The site on the transcriptional regulator MraZ posed a problem of mixed chemistry. Hydrophobic side chains from its helices and strands lay beside charged residues and loops with exposed backbone, so a binder had to cover greasy surface without stranding polar groups. The starting design was a helical minibinder of 80 residues. Every structure and binding outcome described here was computed rather than measured.

Target sequence: MATRSPNILHGEHRHTLDEKNRLIVPLSLRAKEARELIVVRHPNAYLSVFTPEQFDKLYQSLVEKNKEAKERRSFVFMMNHVARTVPIDTQGRMSLAQAEVEHVGPGREVVFTRGSELSLFEIWNVSRHSAATQNEHDRFRVTLETEGV

Starting binder sequence: EFFKELSEEEARELGLSIEELARARARFSAEEFGLDESTARAYYENRISAEEYRFLLAFHLGLSLEELRRRFYEYVRRLR

The first mutant was F33W+E52V+L56I. Binder F33 had rested against target H42. In binder helix 4, E52 had formed a salt bridge with target R41 and a hydrogen bond with target H81, while L56 had touched target R41, P43 and V82. This variant was predicted to leave the binder far less able to bind the target. It could not be placed reliably, and although the missing carboxylate was a plausible cause, no single mutation could be blamed.

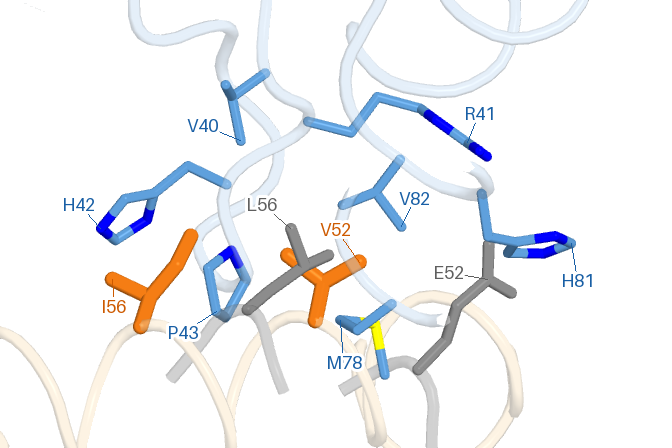
Binder mutations E52V+L56I near target R41, P43, H81 and V82, with old side chains gray, new ones orange and target residues blue. In every panel, a dashed line is a polar contact in that particular model; the text counts only contacts that most of the models share.

H60M replaced a binder histidine that lay against target V40, H42 and P43 and hydrogen-bonded to the backbone of target R41. In the predictions, the binder bearing H60M greatly underperformed the working design, still the starting sequence. No dependable binding geometry emerged. Flexible methionine probably could not substitute for a flat ring that also donated a hydrogen bond.

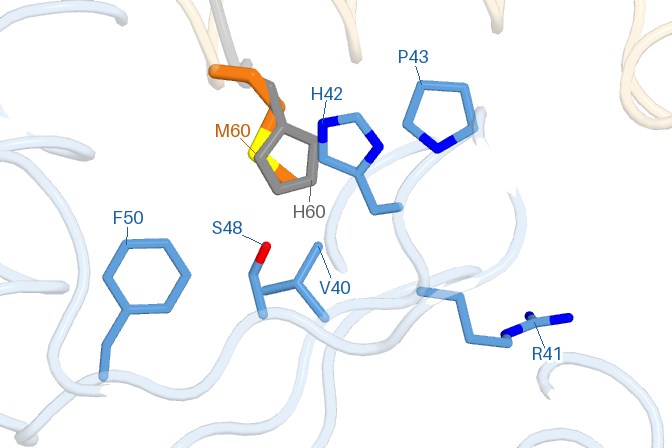
Binder mutation H60M with target V40, R41, H42 and P43.

Y44F+E52A+A58I changed the binder's salt-bridging E52 along with its Y44, which had no lasting target contact, and its A58, which grazed target L62. The computed verdict was a probably worse binder. Its placement was uncertain. Losing the partner of target R41 was again a possible reason, though the accompanying mutations may have contributed.

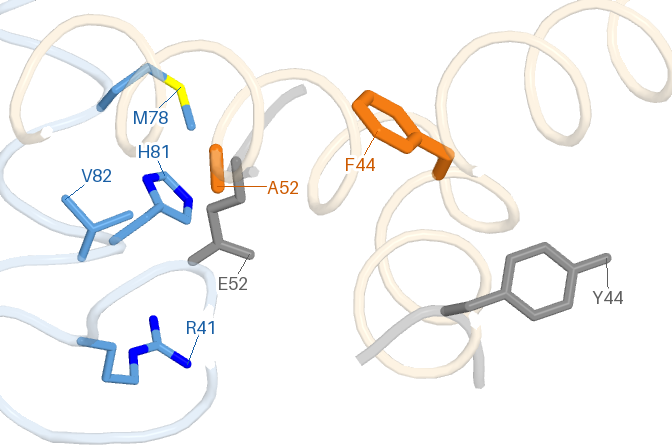
Binder mutations Y44F+E52A with target R41, M78, H81 and V82.

L57I altered a binder leucine that sat against target P43. The variant was expected to be better able to bind, and it became the working design. Isoleucine kept the contact while the binder shifted: its L35 reached target P43, its Y53 gained a hydrogen bond to that proline's backbone, and its L56 lost touch with the proline. Branching closer to the main chain may have seated the helix more comfortably against this loop.

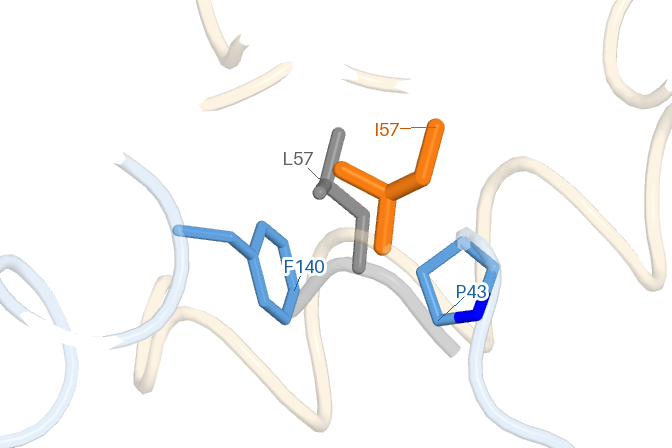
Binder mutation L57I with target P43 and F140.

Y53R exchanged the binder tyrosine that now both touched target P43 and hydrogen-bonded to its backbone. The binder bearing it was predicted to fall far short of the working design, and no trustworthy complex was obtained. Arginine can donate hydrogen bonds, but it presumably lacked the aromatic face that suits a proline ring.

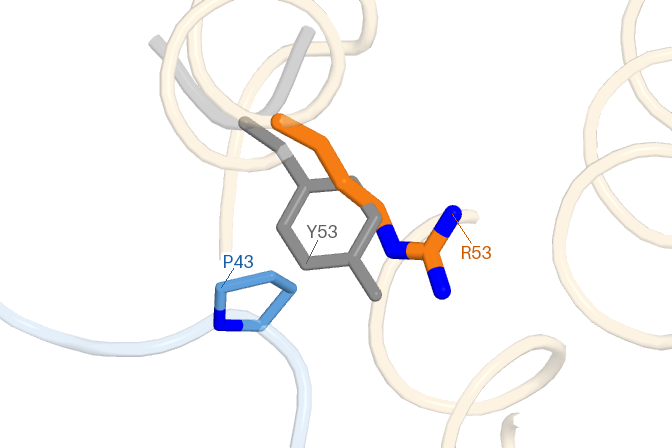
Binder mutation Y53R beside target P43.

L56F enlarged a binder leucine lying against target R41 and V82. The prediction marked L56F as probably a much worse binder. With no reliable placement, contacts could not explain the result, though a rigid ring may have been too bulky for this space.

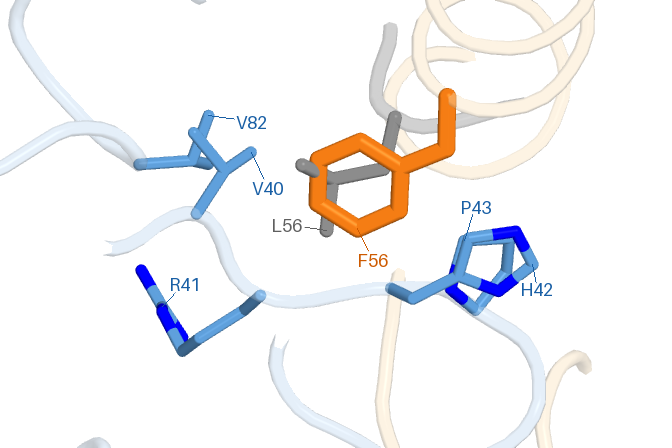
Binder mutation L56F with target R41, P43 and V82.

G34L+E52F+Y53E changed a binder loop glycine that brushed target N44, the glutamate paired with target R41, and the tyrosine on target P43. The variant was modelled as far less able to bind, and its position on the target was unresolved. Removing both the salt bridge and the tyrosine ring was a likely cost, consistent with earlier mutants, but their effects could not be separated from that of losing glycine.

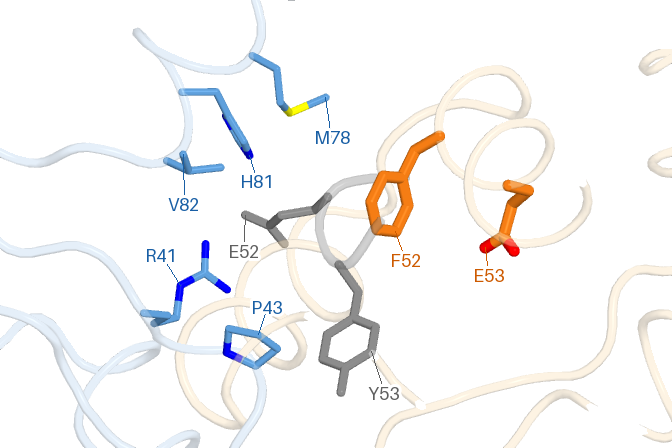
Binder mutations E52F+Y53E, overlaid on the earlier design's pose, with target R41, P43 and H81.

G62N added a side chain to a binder loop residue whose backbone hydrogen-bonded to target K65. This binder performed like the working design in the predictions and was not kept. Asparagine retained the backbone bond, added another to target K65 and touched target L58. The pose shifted, bringing binder S29, F33 and H60 to target N44, H42 and V40 respectively, while binder L35 left target P43. The added contacts apparently brought no net benefit.

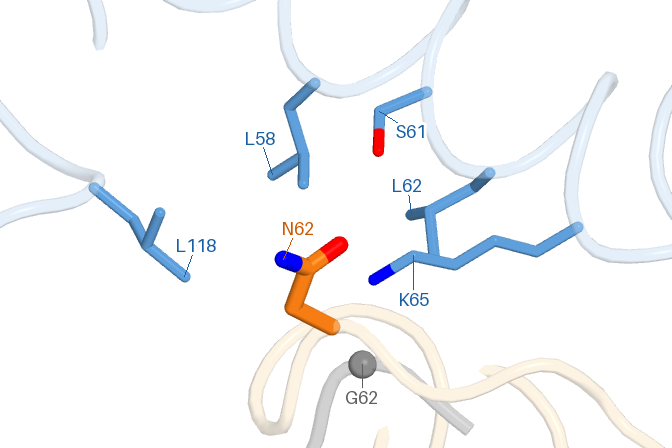
Binder mutation G62N with target L58, L62 and K65.

In F2S+F55R+L61I, binder F2 had only skimmed target S74, binder F55 had covered target F75, M78, M79 and V82, and binder L61 had met target F140. The computed assessment was a probably far worse binder. No credible arrangement was found. Placing arginine's charge against a hydrophobic patch seemed the likeliest penalty, although that mutation was never tested alone.

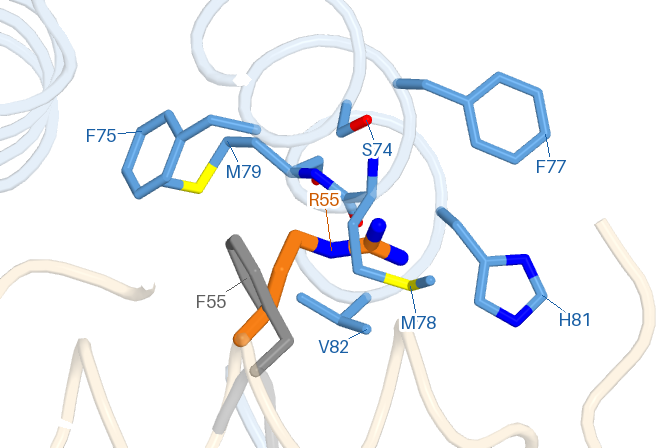
Binder mutation F55R, overlaid on the earlier design's pose, with target F75, M78, M79 and V82.

F59K replaced the binder ring nestled among target V40, F50, F55, L58, L62 and M79. The variant was predicted to leave the binder far less able to bind, and it had no well-defined position. Lysine probably filled this hydrophobic pocket poorly and would have had to shed water without a compensating charge.

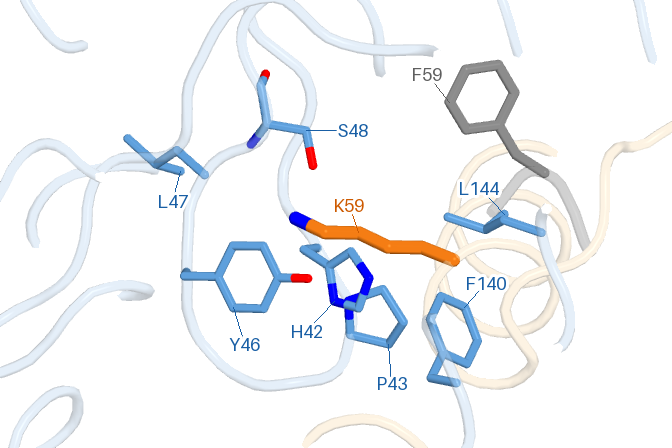
Binder mutation F59K, overlaid on the earlier design's pose, with target H42, P43, Y46 and F140.

D36A trimmed a binder loop residue whose backbone hydrogen-bonded to target N44. The binder bearing D36A was computed to underperform the working design. The backbone bond survived and binder L65 gained contact with target F75, so the contacts did not explain the decline. Aspartate may have helped stabilize the start of the binder's next helix.

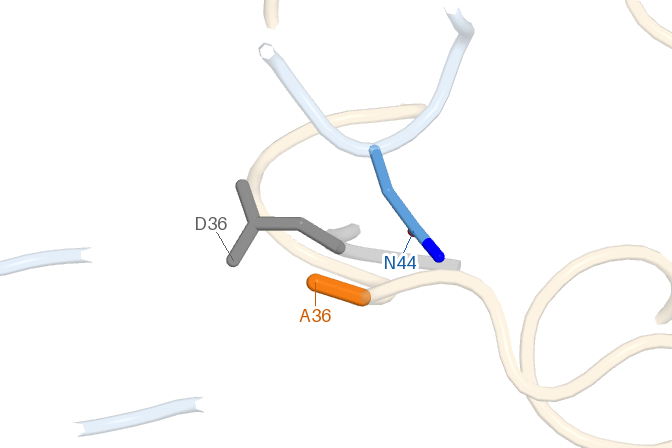
Binder mutation D36A beside target N44.

F3M+R47P+E66M touched separate helices. Binder F3 had leaned on target S74 and M78, binder R47 by then had no persistent partner, and binder E66 had sat near the like charge of target E71. The prediction read as a probably better binder, and all three mutations entered the working design. Binder M3 only grazed target M78, binder P47 made no stable contact, and binder M66 lay against target E71. Relief of charge repulsion was a reasonable explanation, but no mutant isolated it.

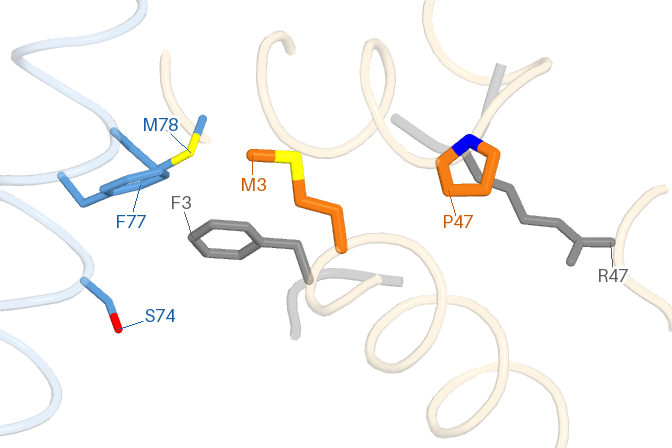
Binder mutations F3M+R47P with target S74, F77 and M78.

L56A+I57V+H60F reworked binder helix 4, where L56 had touched target R41 and V82, I57 had touched target P43, and H60 had bonded to the backbone of target R41. The variant was expected to be less able to bind. Binder A56 and V57 both met target P43, and binder F60 spread across target V40, H42, P43, S48 and F50. The histidine's hydrogen bond disappeared, as did those from binder Y43 to target R41 and binder E52 to target H81. Broader packing apparently did not repay the lost polar bonds and smaller aliphatic side chains.

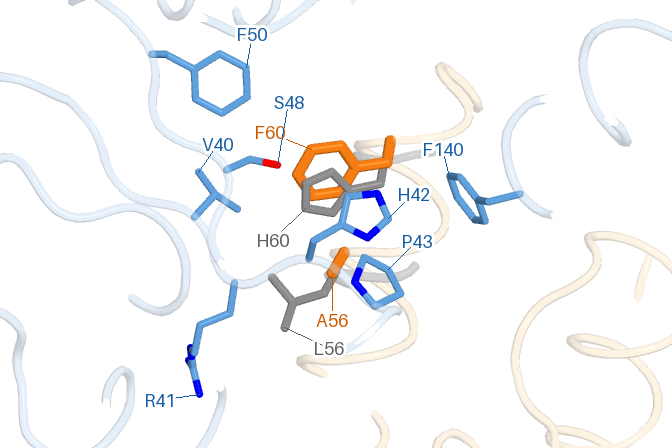
Binder mutations L56A+H60F with target V40, R41, H42, P43 and F50.

F55V shrank the binder residue covering target F75, M78, M79 and V82. The binder bearing it outperformed the working design in the predictions and took its place. Valine kept all those neighbors except target V82. Binder E52 gave up target H81 and gained target M78, while binder S64 reached target N66. A compact hydrophobic residue may have let the helix settle better while still covering the patch.

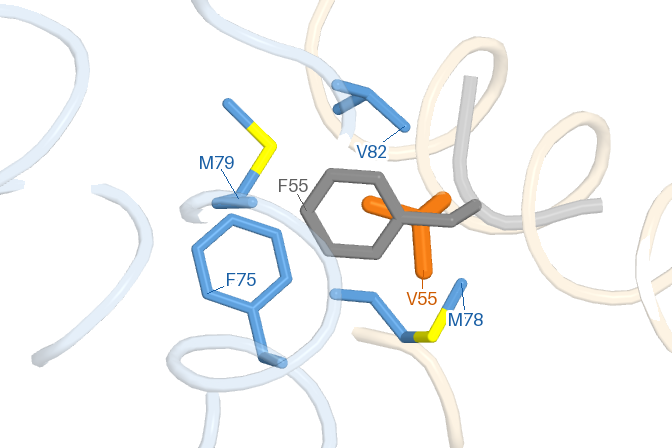
Binder mutation F55V with target F75, M78, M79 and V82.

K4Y+L61F+Y73R changed binder positions that had no consistent target contact in the working design. The computed result was a probably neutral change, and it was not adopted. The new side chains did not engage the target either, which likely explained the indifference.

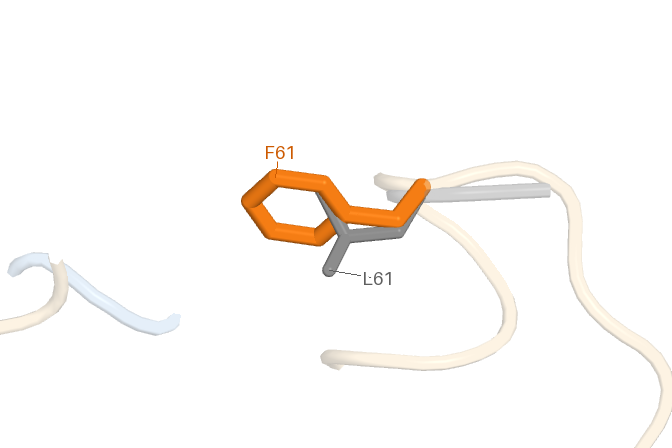
Binder mutation L61F, with no target residue near enough to be drawn.

In M3S+F59W+L65I, binder M3 had touched target M78, binder F59 had filled the hydrophobic pocket, and binder L65 had lain against target E71 and F75, its backbone bonding to target N66 and E71. The variant was predicted to be less able to bind. Binder S3 lost contact, binder W59 exchanged target V40 for target Y59, and binder I65 lost the backbone bond to target E71. Tryptophan may have fitted the pocket less well, but either other loss could also have mattered.

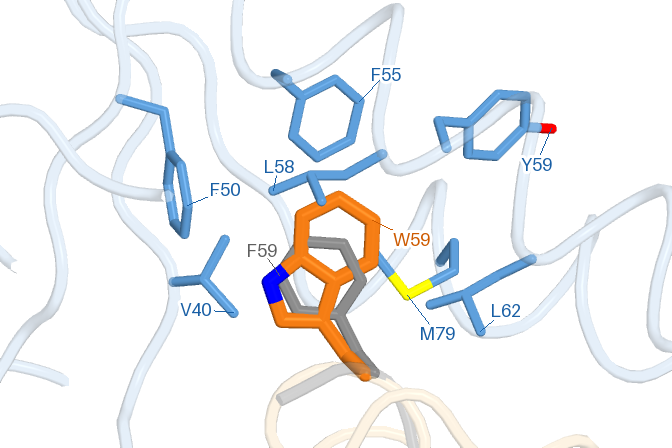
Binder mutation F59W among target V40, F50, F55, L58, Y59, L62 and M79.

The best design overall carried F3M+R47P+F55V+L57I+E66M. It was predicted to bind far better than the starting design, with a confidently modelled interface.

Final binder sequence: EFMKELSEEEARELGLSIEELARARARFSAEEFGLDESTARAYYENPISAEEYRVLIAFHLGLSLMELRRRFYEYVRRLR

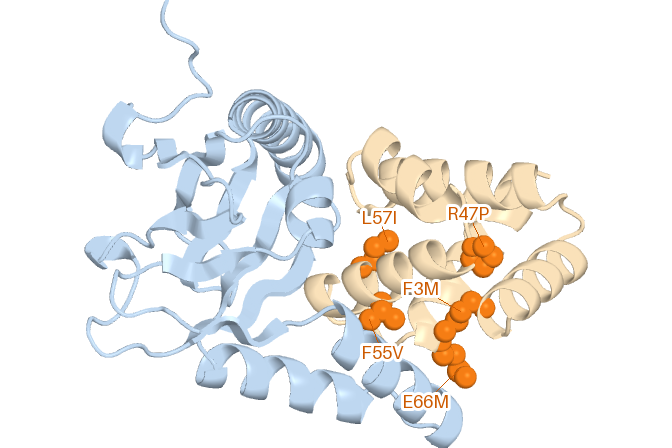
The whole final complex, with the target pale blue, the binder pale orange and side chains that differ from the start as orange spheres.

Taken together, the predictions favored an interface carried by binder helix 4. Its hydrophobic side did best with phenylalanine at 59 in the pocket around target F50, L62 and M79, compact valine at 55 against target F75 and M78, and leucine at 56 beside target V82. Along target R41 to P43, the preferred binder residues were histidine at 60 and tyrosine at 53, each combining a ring with a hydrogen bond to the target backbone, and isoleucine at 57. Binder E52 appeared worth keeping opposite target R41, although it was only ever changed in combination. At the edges, the backbones of binder D36, G62 and L65 bonded to target N44, K65 and N66, and a neutral residue at binder position 66 was tentatively favored near target E71. The predictions argued against charge at binder position 59 and probably 55, an aromatic ring at 56, alanine at 36, and giving up the hydrogen-bonding rings at 53 and 60.